# Mutating an antibody Fv against a cyanobacterial PIN domain protein

The target was a PIN domain-containing protein from Cyanophyceae.

Target sequence: MNSQLFIDTWGWLTLYDRRETSHQEAVDCYQNIISKQGFIYTTDYVLNETFTLLFKRLNVYQAKKAMELLLKSFENEHFKLIWMTPERFTATQNLRLKYLDKPLISFTDLSSMAVMKELKISLILTGDDHFNQVGMGFIKVP

Starting Fv, numbered sequentially along each chain: VH: QITLKESGPTLVKPTQTLTLTCTFSGFSTDYYLISLSWIRQPPGKALEWLASIYSLDFKSYNPSLKSRLTVTKDTSKNQVVLTMTNMDPVDTATYYCARADDDYFDYWGQGTLVTVSS VL: DIQMTQSPSSLSTSVGDRVTITCRASQDIDNKLAWYQQKPGKAPKLLIYDASNLQSGVASRFSGSGSGTDFTFTISSLQPEDVATYFCQQSDDFTTTFGQGTKLEIK

Here is the predicted structure of the unmutated complex.
């Protein structure tokens, strides 16, 4: 069984910025998966948020470089970009309705949960405690 | 203090595979602006970029040599390894390991001369 | 594939003279160009990055200018220790190319 890690927006931004408090912990989590020839997953919704924030926070040339590097990484078979389909969108809507008691979980986070459930991914590189709280077997790292 | 040092054989026979190791310290390759590259220079000739390795395990290769080159990274040992297959006398060169910061090579190893002869 | 063409290929001049070396890119590279000095038997040393920015610890007599496709490297007053080969370099789409070099000598 190959190791699997989902990376959300927080995870990508934390990997890119050495000044983030959790940067080294995020790198260690990522490297643990890569060293075991594991697989990295993310979605187009996560990339939408990530690229938007890169260009808001960084010098434009550094943001361009960060975006290009991330896009190039998906040429590697161990990096999987998962596209939201109508079926995945519907699964996300169903999760939204299931967690009416947690209205602060973003639709992007719910979409990540739907994809992780479909692909049986338990580990997520995130700063968001909601992934532990929803009781779906997700494990937040670091 | 940032350091880089190349190690490996100084003499290789034609058709053999060259393996060179760059041992580095004082910086991390897990940052998107930092890469580690192999660059060679035949005696009296221009520099030729061979390969780079970036964060997220992305690797880039000189297109004219891509079929002969492999670069790998071992972060636990602070090492980057270049493998070049099917060596030929024209591949005789000094091989450098260099750090790029935002695509500019600000630190270089001392280089290692590799001679390819029968 | 971006080609870098340096001129002249060699240059011989006197201490105190102004030295000018040019580099032309085969396509627009904005200001993403560096200049290196390489003394015999030594690794290259980065002098100039982003076309005009002086690397820390580099003498102020060295300067660079240009953008787009045409770039110039200048030594305002040549010193004996500046005898070296000088290279330009660019990177684009994770691919790096160097100019062929300019050998600088003192008469």
């Amino acid at each position: 069984m190959n190791s699997q890690l989902f990376i959300d927006t927080w995870g990508w931004l934390t990997l890119y910025d050495r000044r983030e408090t959790s940067h080294q912990e995020a790198v260690d989590c990522y490297q643990n998966i890569i060293s075991k020839q594991g697989f990295i997953y993310t979605t187009d919704y996560v990339l939408n948020e990530t690229f938007t924030l890169l260009f808001k926070r960084l010098n434009v040339y550094q943001a361009k470089k960060a975006m290009e590097l991330l896009l190039k990484s998906f040429e590697n078979e161990h990096f999987k970009l998962i596209w939201m389909t109508p079926e995945r969108f519907t699964a996300t809507q169903n999760l939204r309705l299931k967690y009416l008691d947690k209205p602060l979980i973003s639709f992007t986070d719910l979409s990540s949960m739907a994809v992780m459930k479909e692909l049986k991914i338990s580990l997520i590189l995130t700063g968001d405690d909601h992934f532990n709280q929803v009781g779906m077997g997700f494990i937040k790292v670091p | 203090q940032i350091t880089l040092k190349e190690s490996g054989p100084t003499l290789v026979k034609p058709t053999q595979t060259l393996t060179l190791t760059c041992t580095f310290s004082g910086f991390s390759t897990d940052y998107y602006l930092i890469s580690l590259s192999w660059i060679r220079q035949p005696p009296g000739k221009a520099l030729e970029w061979l390969a780079s390795i970036y964060s997220l395990d992305f690797k880039s290769y000189n297109p004219s040599l891509k079929s002969r080159l492999t670069v790998t990274k071992d972060t636990s040992k602070n090492q980057v390894v270049l493998t070049m297959t099917n060596m030929d006398p024209v591949d005789t060169a000094t091989y450098y390991c260099a750090r790029a910061d935002d695509d500019y090579f600000d630190y270089w190893g001392q280089g290692t001369l590799v001679t390819v002869s029968s | 594939d971006i080609q870098m063409t340096q001129s002249p290929s060699s240059l011989s001049t006197s201490v105190g003279d102004r030295v000018t070396i040019t580099c032309r890119a085969s396509q627009d590279i904005d200001n993403k160009l560096a200049w290196y000095q390489q003394k015999p038997g030594k690794a290259p040393k980065l002098l100039i990055y982003d076309a005009s920015n002086l690397q820390s610890g580099v003498a102020s007599r060295f300067s660079g200018s240009g953008s787009g496709t045409d770039f110039t490297f200048t030594i305002s007053s040549l010193q004996p220790e500046d005898v070296a080969t000088y290279f330009c370099q660019q990177s684009d789409d994770f691919t790096t190319t160097f100019g062929q070099g300019t050998k600088l000598e003192i008469k």

None of these binders was made or assayed, so every structure and binding outcome is a prediction.

## 1. VH tyrosine 54 to phenylalanine

For the binder carrying VH tyrosine 54 to phenylalanine, predicted association was favored over the starting design. Both rings packed against target Leu69 from CDR-H2, so the contacts did not explain the gain, though shedding a hydroxyl may have suited this nonpolar neighbor. The candidate became the template, the best design so far and the base for further mutations.

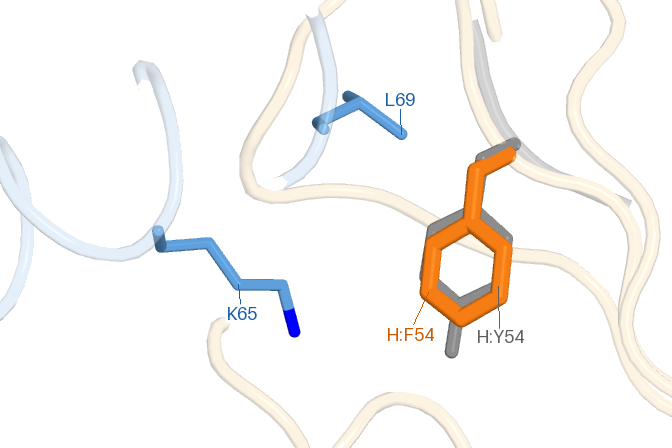
VH tyrosine 54 to phenylalanine, with the old side chain gray, the new one orange, and target Lys65 and Leu69 blue. Throughout, dashed lines are the polar contacts of just the one model drawn; the discussion ignores those that don't recur across predictions.

## 2. VH tyrosine 32 to isoleucine

Mutating VH tyrosine 32 to isoleucine brought a predicted loss in complex formation. In CDR-H1, the tyrosine had rested against target Tyr16, Gln62 and Ala66. Isoleucine kept Tyr16 and Ala66 but missed Gln62, suggesting that it covered too little surface in this pose. The template was unchanged.

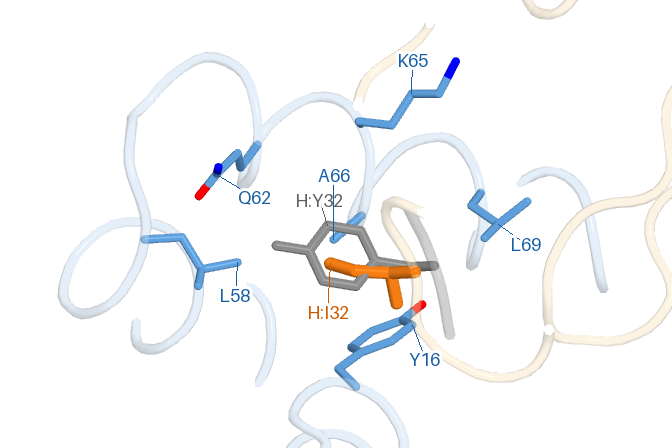
VH tyrosine 32 to isoleucine, with target Tyr16, Gln62 and Ala66.

## 3. Mutations at VH 30, 31 and 57 and VL 94

Looking at VH aspartate 30 to serine, tyrosine 31 to methionine and aspartate 57 to methionine, with VL phenylalanine 94 to histidine, the computed binding verdict was strongly unfavorable. In the template, VH Asp30 hydrogen-bonded to target Gln31, VH Tyr31 lay against target Tyr16 and Arg18, and VL Phe94 covered a target helix. The candidate gave no reliable pose, and it was dropped with no single mutation identifiable as the cause.

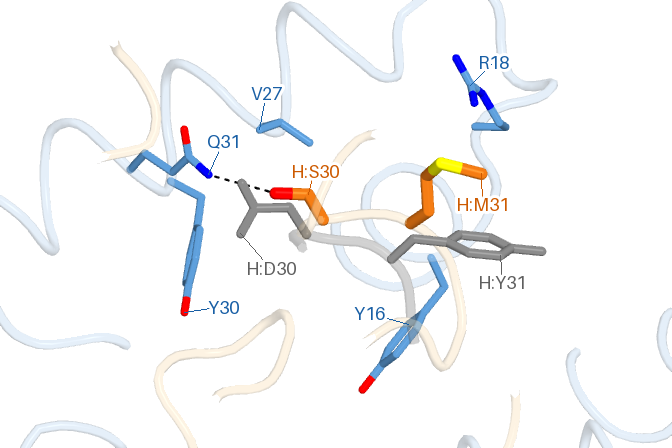
VH aspartate 30 to serine and tyrosine 31 to methionine, with target Tyr16, Arg18 and Gln31.

## 4. Mutations at VH 30, 55, 57 and 103

As a result of VH aspartate 30 to lysine, serine 55 to proline, aspartate 57 to leucine and aspartate 103 to asparagine, much predicted affinity was lost. The set reversed a charge beside target Gln31 and neutralized the CDR-H3 partner in a salt bridge with target Lys65. Either could have hurt, as could proline's backbone constraint, but the new pose was too uncertain to tell. The template stayed.

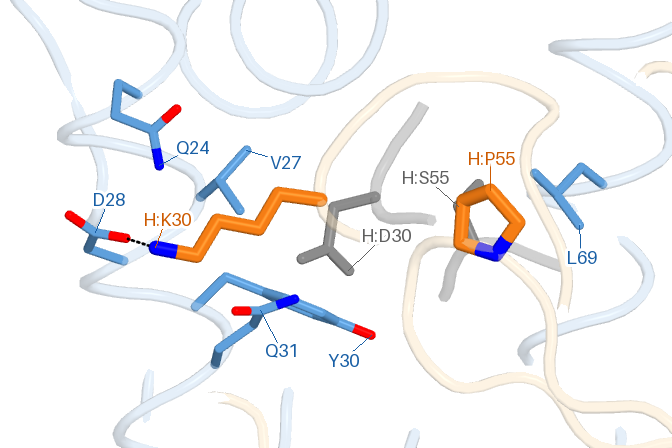
VH aspartate 30 to lysine and serine 55 to proline, with target Val27, Gln31 and Leu69.

## 5. Mutations at VH 31, 56 and 103 and VL 94

For the candidate combining VH tyrosine 31 to phenylalanine, leucine 56 to tyrosine and aspartate 103 to serine with VL phenylalanine 94 to arginine, predicted affinity fell sharply. VH Leu56 had nestled among target Trp12, Tyr30, Leu70, Ser73 and Phe79, while VL Phe94 had touched target Lys65 and Lys72. Crowding by tyrosine and repulsion of arginine were plausible, though no dependable pose showed either. None of the mutations was kept.

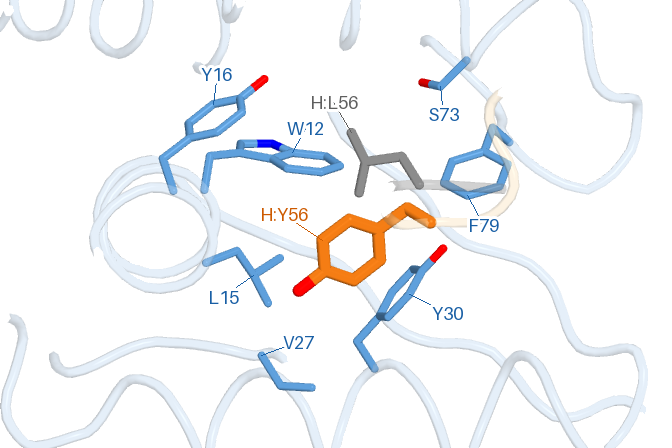
VH leucine 56 to tyrosine, laid onto the template's pose, with target Trp12, Tyr30 and Phe79.

## 6. VH serine 55 to valine

With VH serine 55 to valine, modelled association was strongly disfavored relative to the template. Both residues only grazed target Leu69. Elsewhere, VH Asp30 lost its hydrogen bond to target Gln31, and VH Leu56 traded target Phe79 for Tyr16. Valine branches next to the backbone and may have disturbed CDR-H2 without adding useful packing. Serine was retained.

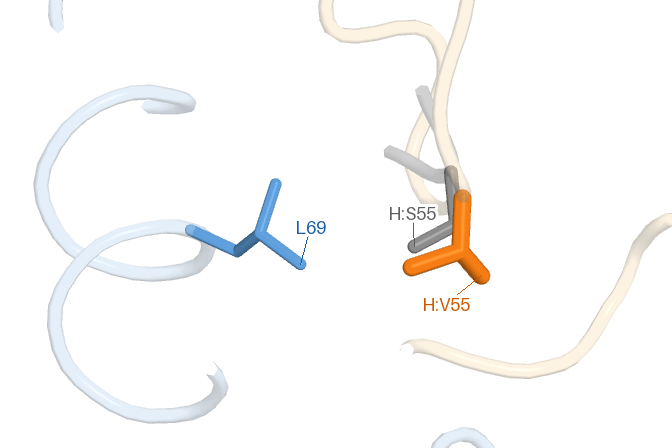
VH serine 55 to valine, with target Leu69.

## 7. Mutations at VH 30, 32, 56 and 103

Together, VH aspartate 30 to serine, tyrosine 32 to histidine, leucine 56 to valine and aspartate 103 to asparagine meant a large predicted loss in complex formation. They shrank side chains that had packed against target Tyr16 and Tyr30 and removed the charge paired with target Lys65. The binder could not be placed with confidence, leaving the cause unresolved, and the template stood.

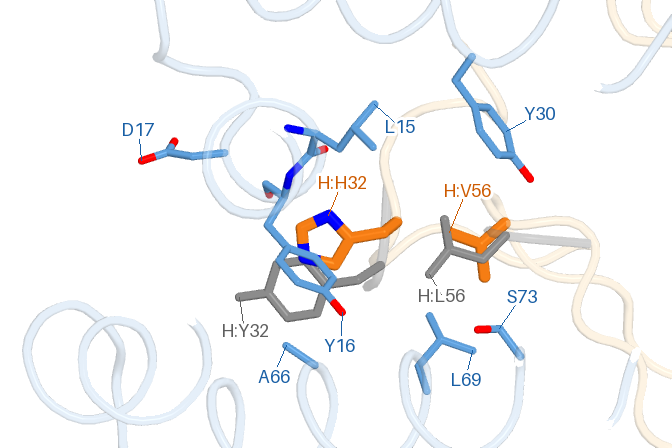
VH tyrosine 32 to histidine and leucine 56 to valine, laid onto the template's pose, with target Tyr16, Tyr30 and Ala66.

## 8. VL phenylalanine 94 to valine

For VL phenylalanine 94 to valine, the predicted binding verdict was strongly unfavorable. The CDR-L3 ring had spanned target Lys65, Glu68, Leu69 and Lys72, whereas valine reached only Leu69 and Lys72. The pose shifted, and CDR-H1 gained hydrogen bonds to target Gln62 while losing the one to Gln31. A broad ring probably suited the leucine and the hydrocarbon stems of its charged neighbors. Phenylalanine stayed.

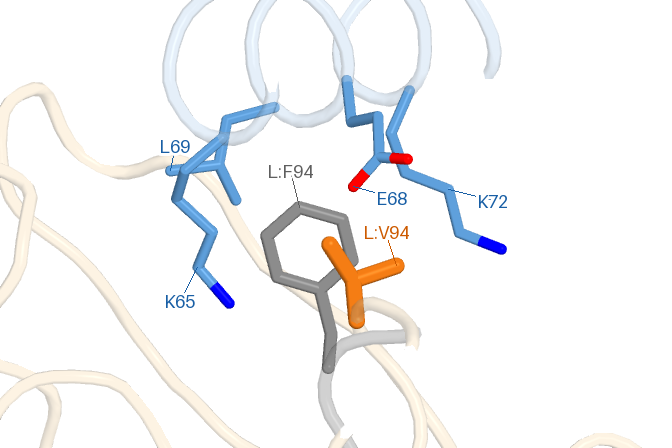
VL phenylalanine 94 to valine, with target Lys65, Glu68, Leu69 and Lys72.

## 9. VH phenylalanine 58 to valine

As a result of VH phenylalanine 58 to valine, predicted affinity was gained. This CDR-H2 position kept its packing against target Leu69 and Lys72 and added Ser73. The compact side chain may have settled closer to the helix, outweighing a new like-charge approach between VL Asp93 and target Glu68. This candidate became the template.

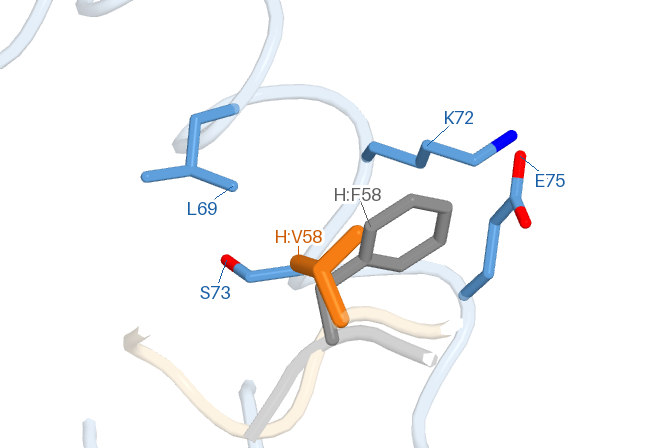
VH phenylalanine 58 to valine, with target Leu69, Lys72 and Ser73.

## 10. Mutations at VH 32, 55 and 57 and VL 51

For the candidate combining VH tyrosine 32 to isoleucine, serine 55 to tyrosine and aspartate 57 to asparagine with VL alanine 51 to threonine, predicted affinity rose. Where serine had hardly reached the target, VH Tyr55 packed against target Tyr16 and Leu69 and hydrogen-bonded to the Leu15 backbone. VH Ile32 kept target Tyr16 and Ala66 and exchanged Leu58 and Gln62 for Lys65. VH Asn57 only brushed target Gln31, and VL 51 made no lasting contact before or after.

The pose shifted, moving VH Asp30 from target Val27 and Gln31 to hydrogen bonds with Arg18 and His23. VH Tyr55 was a plausible contributor, but no mutation was isolated, and VH Ile32, harmful alone, may have been accommodated or merely outweighed. All four entered the template.

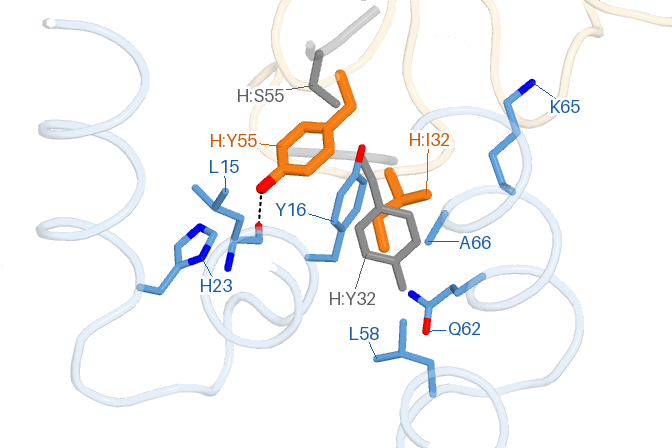
VH tyrosine 32 to isoleucine and serine 55 to tyrosine, with target Leu15, Tyr16, Lys65 and Ala66.

## 11. VH tyrosine 31 to asparagine

For the binder carrying VH tyrosine 31 to asparagine, predicted association was about on par with the template. The tyrosine had leaned on target Arg18, while asparagine made no persistent contact, so that packing apparently contributed little in this pose. The template kept tyrosine.

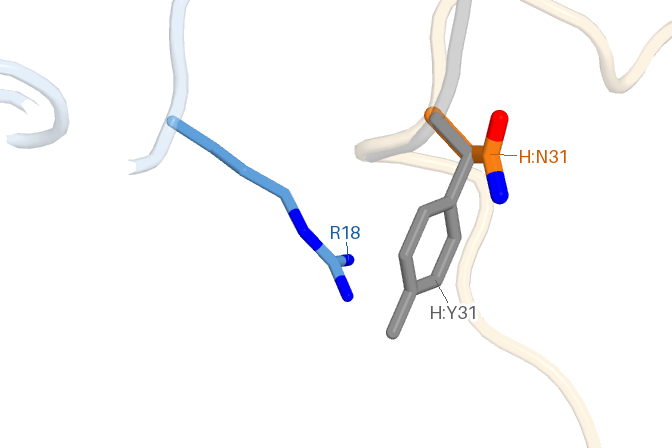
VH tyrosine 31 to asparagine, with target Arg18.

## 12. VH leucine 56 to valine

The computed consequence of VH leucine 56 to valine was a large loss in complex formation. Leucine had packed against target Tyr16 and Tyr30, with its backbone hydrogen-bonded to Tyr30. Valine met target Leu69 and Ser73 instead, the pose moved, and VH Asp30 lost its hydrogen bonds to target Arg18 and His23. Leucine's longer reach probably helped seat the binder, and it was retained.

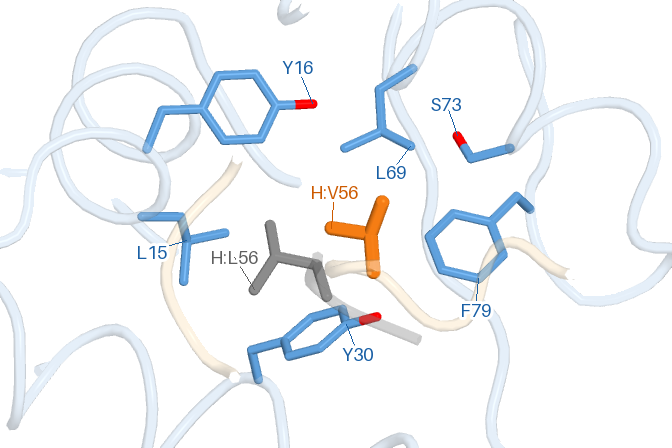
VH leucine 56 to valine, with target Tyr16, Tyr30, Leu69 and Ser73.

## 13. VH aspartate 103 to glutamate

Looking at VH aspartate 103 to glutamate, the predicted binding verdict was essentially neutral. Both acids formed the salt bridge with target Lys65, suggesting that this pairing tolerated extra length. Among other adjustments, VH Asp102 gained a hydrogen bond to target Tyr61, while VH Phe54 lost contact with target Lys65. The mutation was not carried forward.

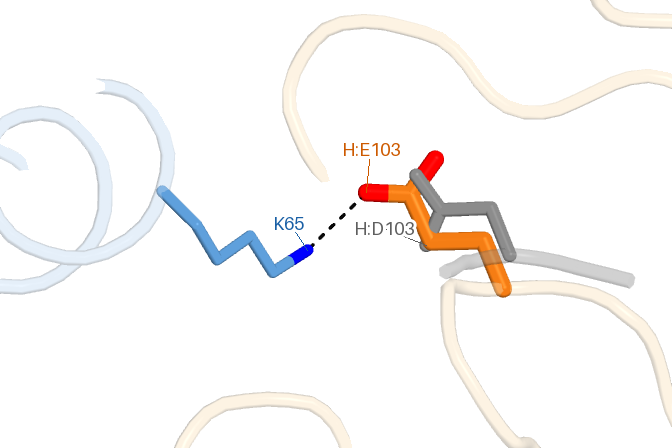
VH aspartate 103 to glutamate, with target Lys65.

## 14. Mutations at VH 30, 32, 55 and 58

With VH aspartate 30 to asparagine, isoleucine 32 to phenylalanine, tyrosine 55 to leucine and valine 58 to phenylalanine, much predicted affinity was lost. VH Asn30 lacked the aspartate's salt bridge to target Arg18, although it hydrogen-bonded to His23 and Gln31. VH Leu55 merely skimmed target Leu15, Tyr16 and Leu69, and the VH Leu56 backbone lost its bond to target Tyr30. Both phenylalanines still packed against the target, but VH Phe58 undid an earlier gain. Several mutations may have shared the cost, and none was kept.

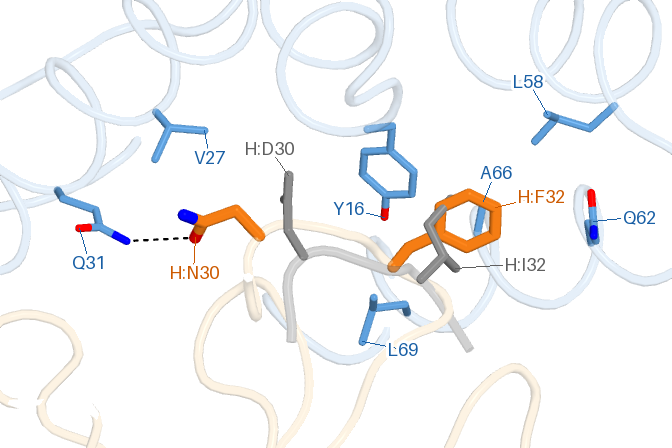
VH isoleucine 32 to phenylalanine and aspartate 30 to asparagine, with target Tyr16, Val27, Gln31 and Gln62.

## 15. VL phenylalanine 94 to glutamine

For the VL phenylalanine 94 to glutamine candidate, predicted affinity fell. The ring had covered target Glu68, Leu69 and Lys72, whereas glutamine made only glancing contact with Lys72. A flexible polar side chain, like the small valine earlier, seemed a poor substitute for a flat nonpolar surface. The template was unchanged.

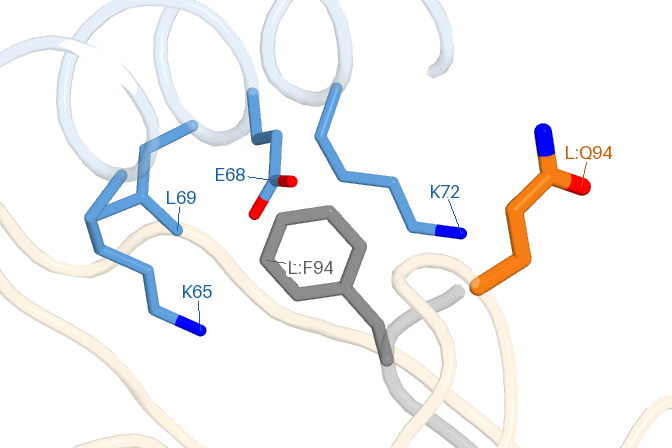
VL phenylalanine 94 to glutamine, with target Glu68, Leu69 and Lys72.

## 16. VH tyrosine 55 to tryptophan

For the binder carrying VH tyrosine 55 to tryptophan, modelled association was disfavored relative to the template. Tryptophan packed against target Leu15, Tyr16 and Leu69 but lacked the hydrogen bond to the Leu15 backbone. The pose shifted, returning VH Asp30 from target Arg18 and His23 to Val27 and Gln31. Tyrosine, which was kept, probably offered a well-placed hydroxyl that extra aromatic bulk could not replace.

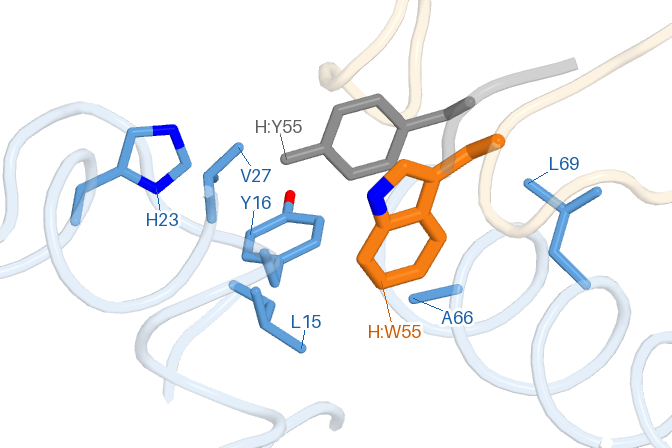
VH tyrosine 55 to tryptophan, with target Leu15, Tyr16 and Leu69.

## The resulting design and the target's preferences

Candidate 10 was the best overall, with predicted binding far better than the start. It carried VH Ile32, Phe54, Tyr55, Asn57 and Val58, along with VL Thr51.

Final Fv: VH: QITLKESGPTLVKPTQTLTLTCTFSGFSTDYILISLSWIRQPPGKALEWLASIFYLNVKSYNPSLKSRLTVTKDTSKNQVVLTMTNMDPVDTATYYCARADDDYFDYWGQGTLVTVSS VL: DIQMTQSPSSLSTSVGDRVTITCRASQDIDNKLAWYQQKPGKAPKLLIYDTSNLQSGVASRFSGSGSGTDFTFTISSLQPEDVATYFCQQSDDFTTTFGQGTKLEIK

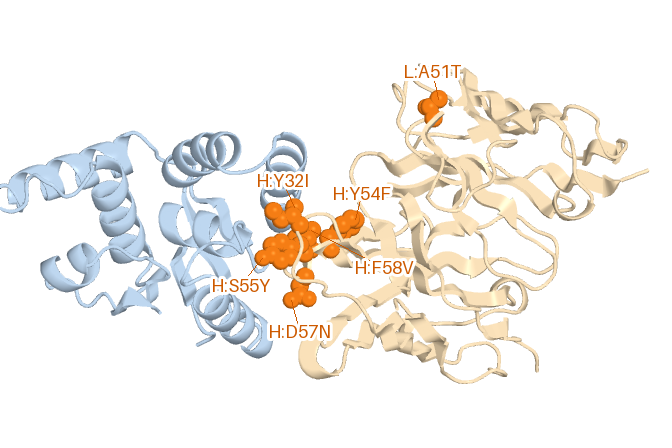
The final complex, with the target pale blue, the binder pale orange and the mutated side chains as orange spheres.

The predictions favored an interface centered on CDR-H2: tyrosine at VH 55 to reach the target Leu15 backbone, leucine at VH 56 against target Tyr16 and Tyr30, and phenylalanine at VH 54 with compact valine at VH 58 around target Leu69. An aromatic ring at VL 94 covered the same helix. Acids at VH 30 and 103 paired with target Arg18 and Lys65 respectively, with either acid serving at 103, although neither charge was removed in isolation. VH Ile32 and Leu33 added nonpolar packing, while VH 31 tolerated losing its ring.

The predictions argued against valine at VH 55 or 56, tryptophan at VH 55, small or polar replacements at VL 94, and VH Ile32 introduced alone into the earlier template. They also generally disfavored replacing several contacting side chains at once.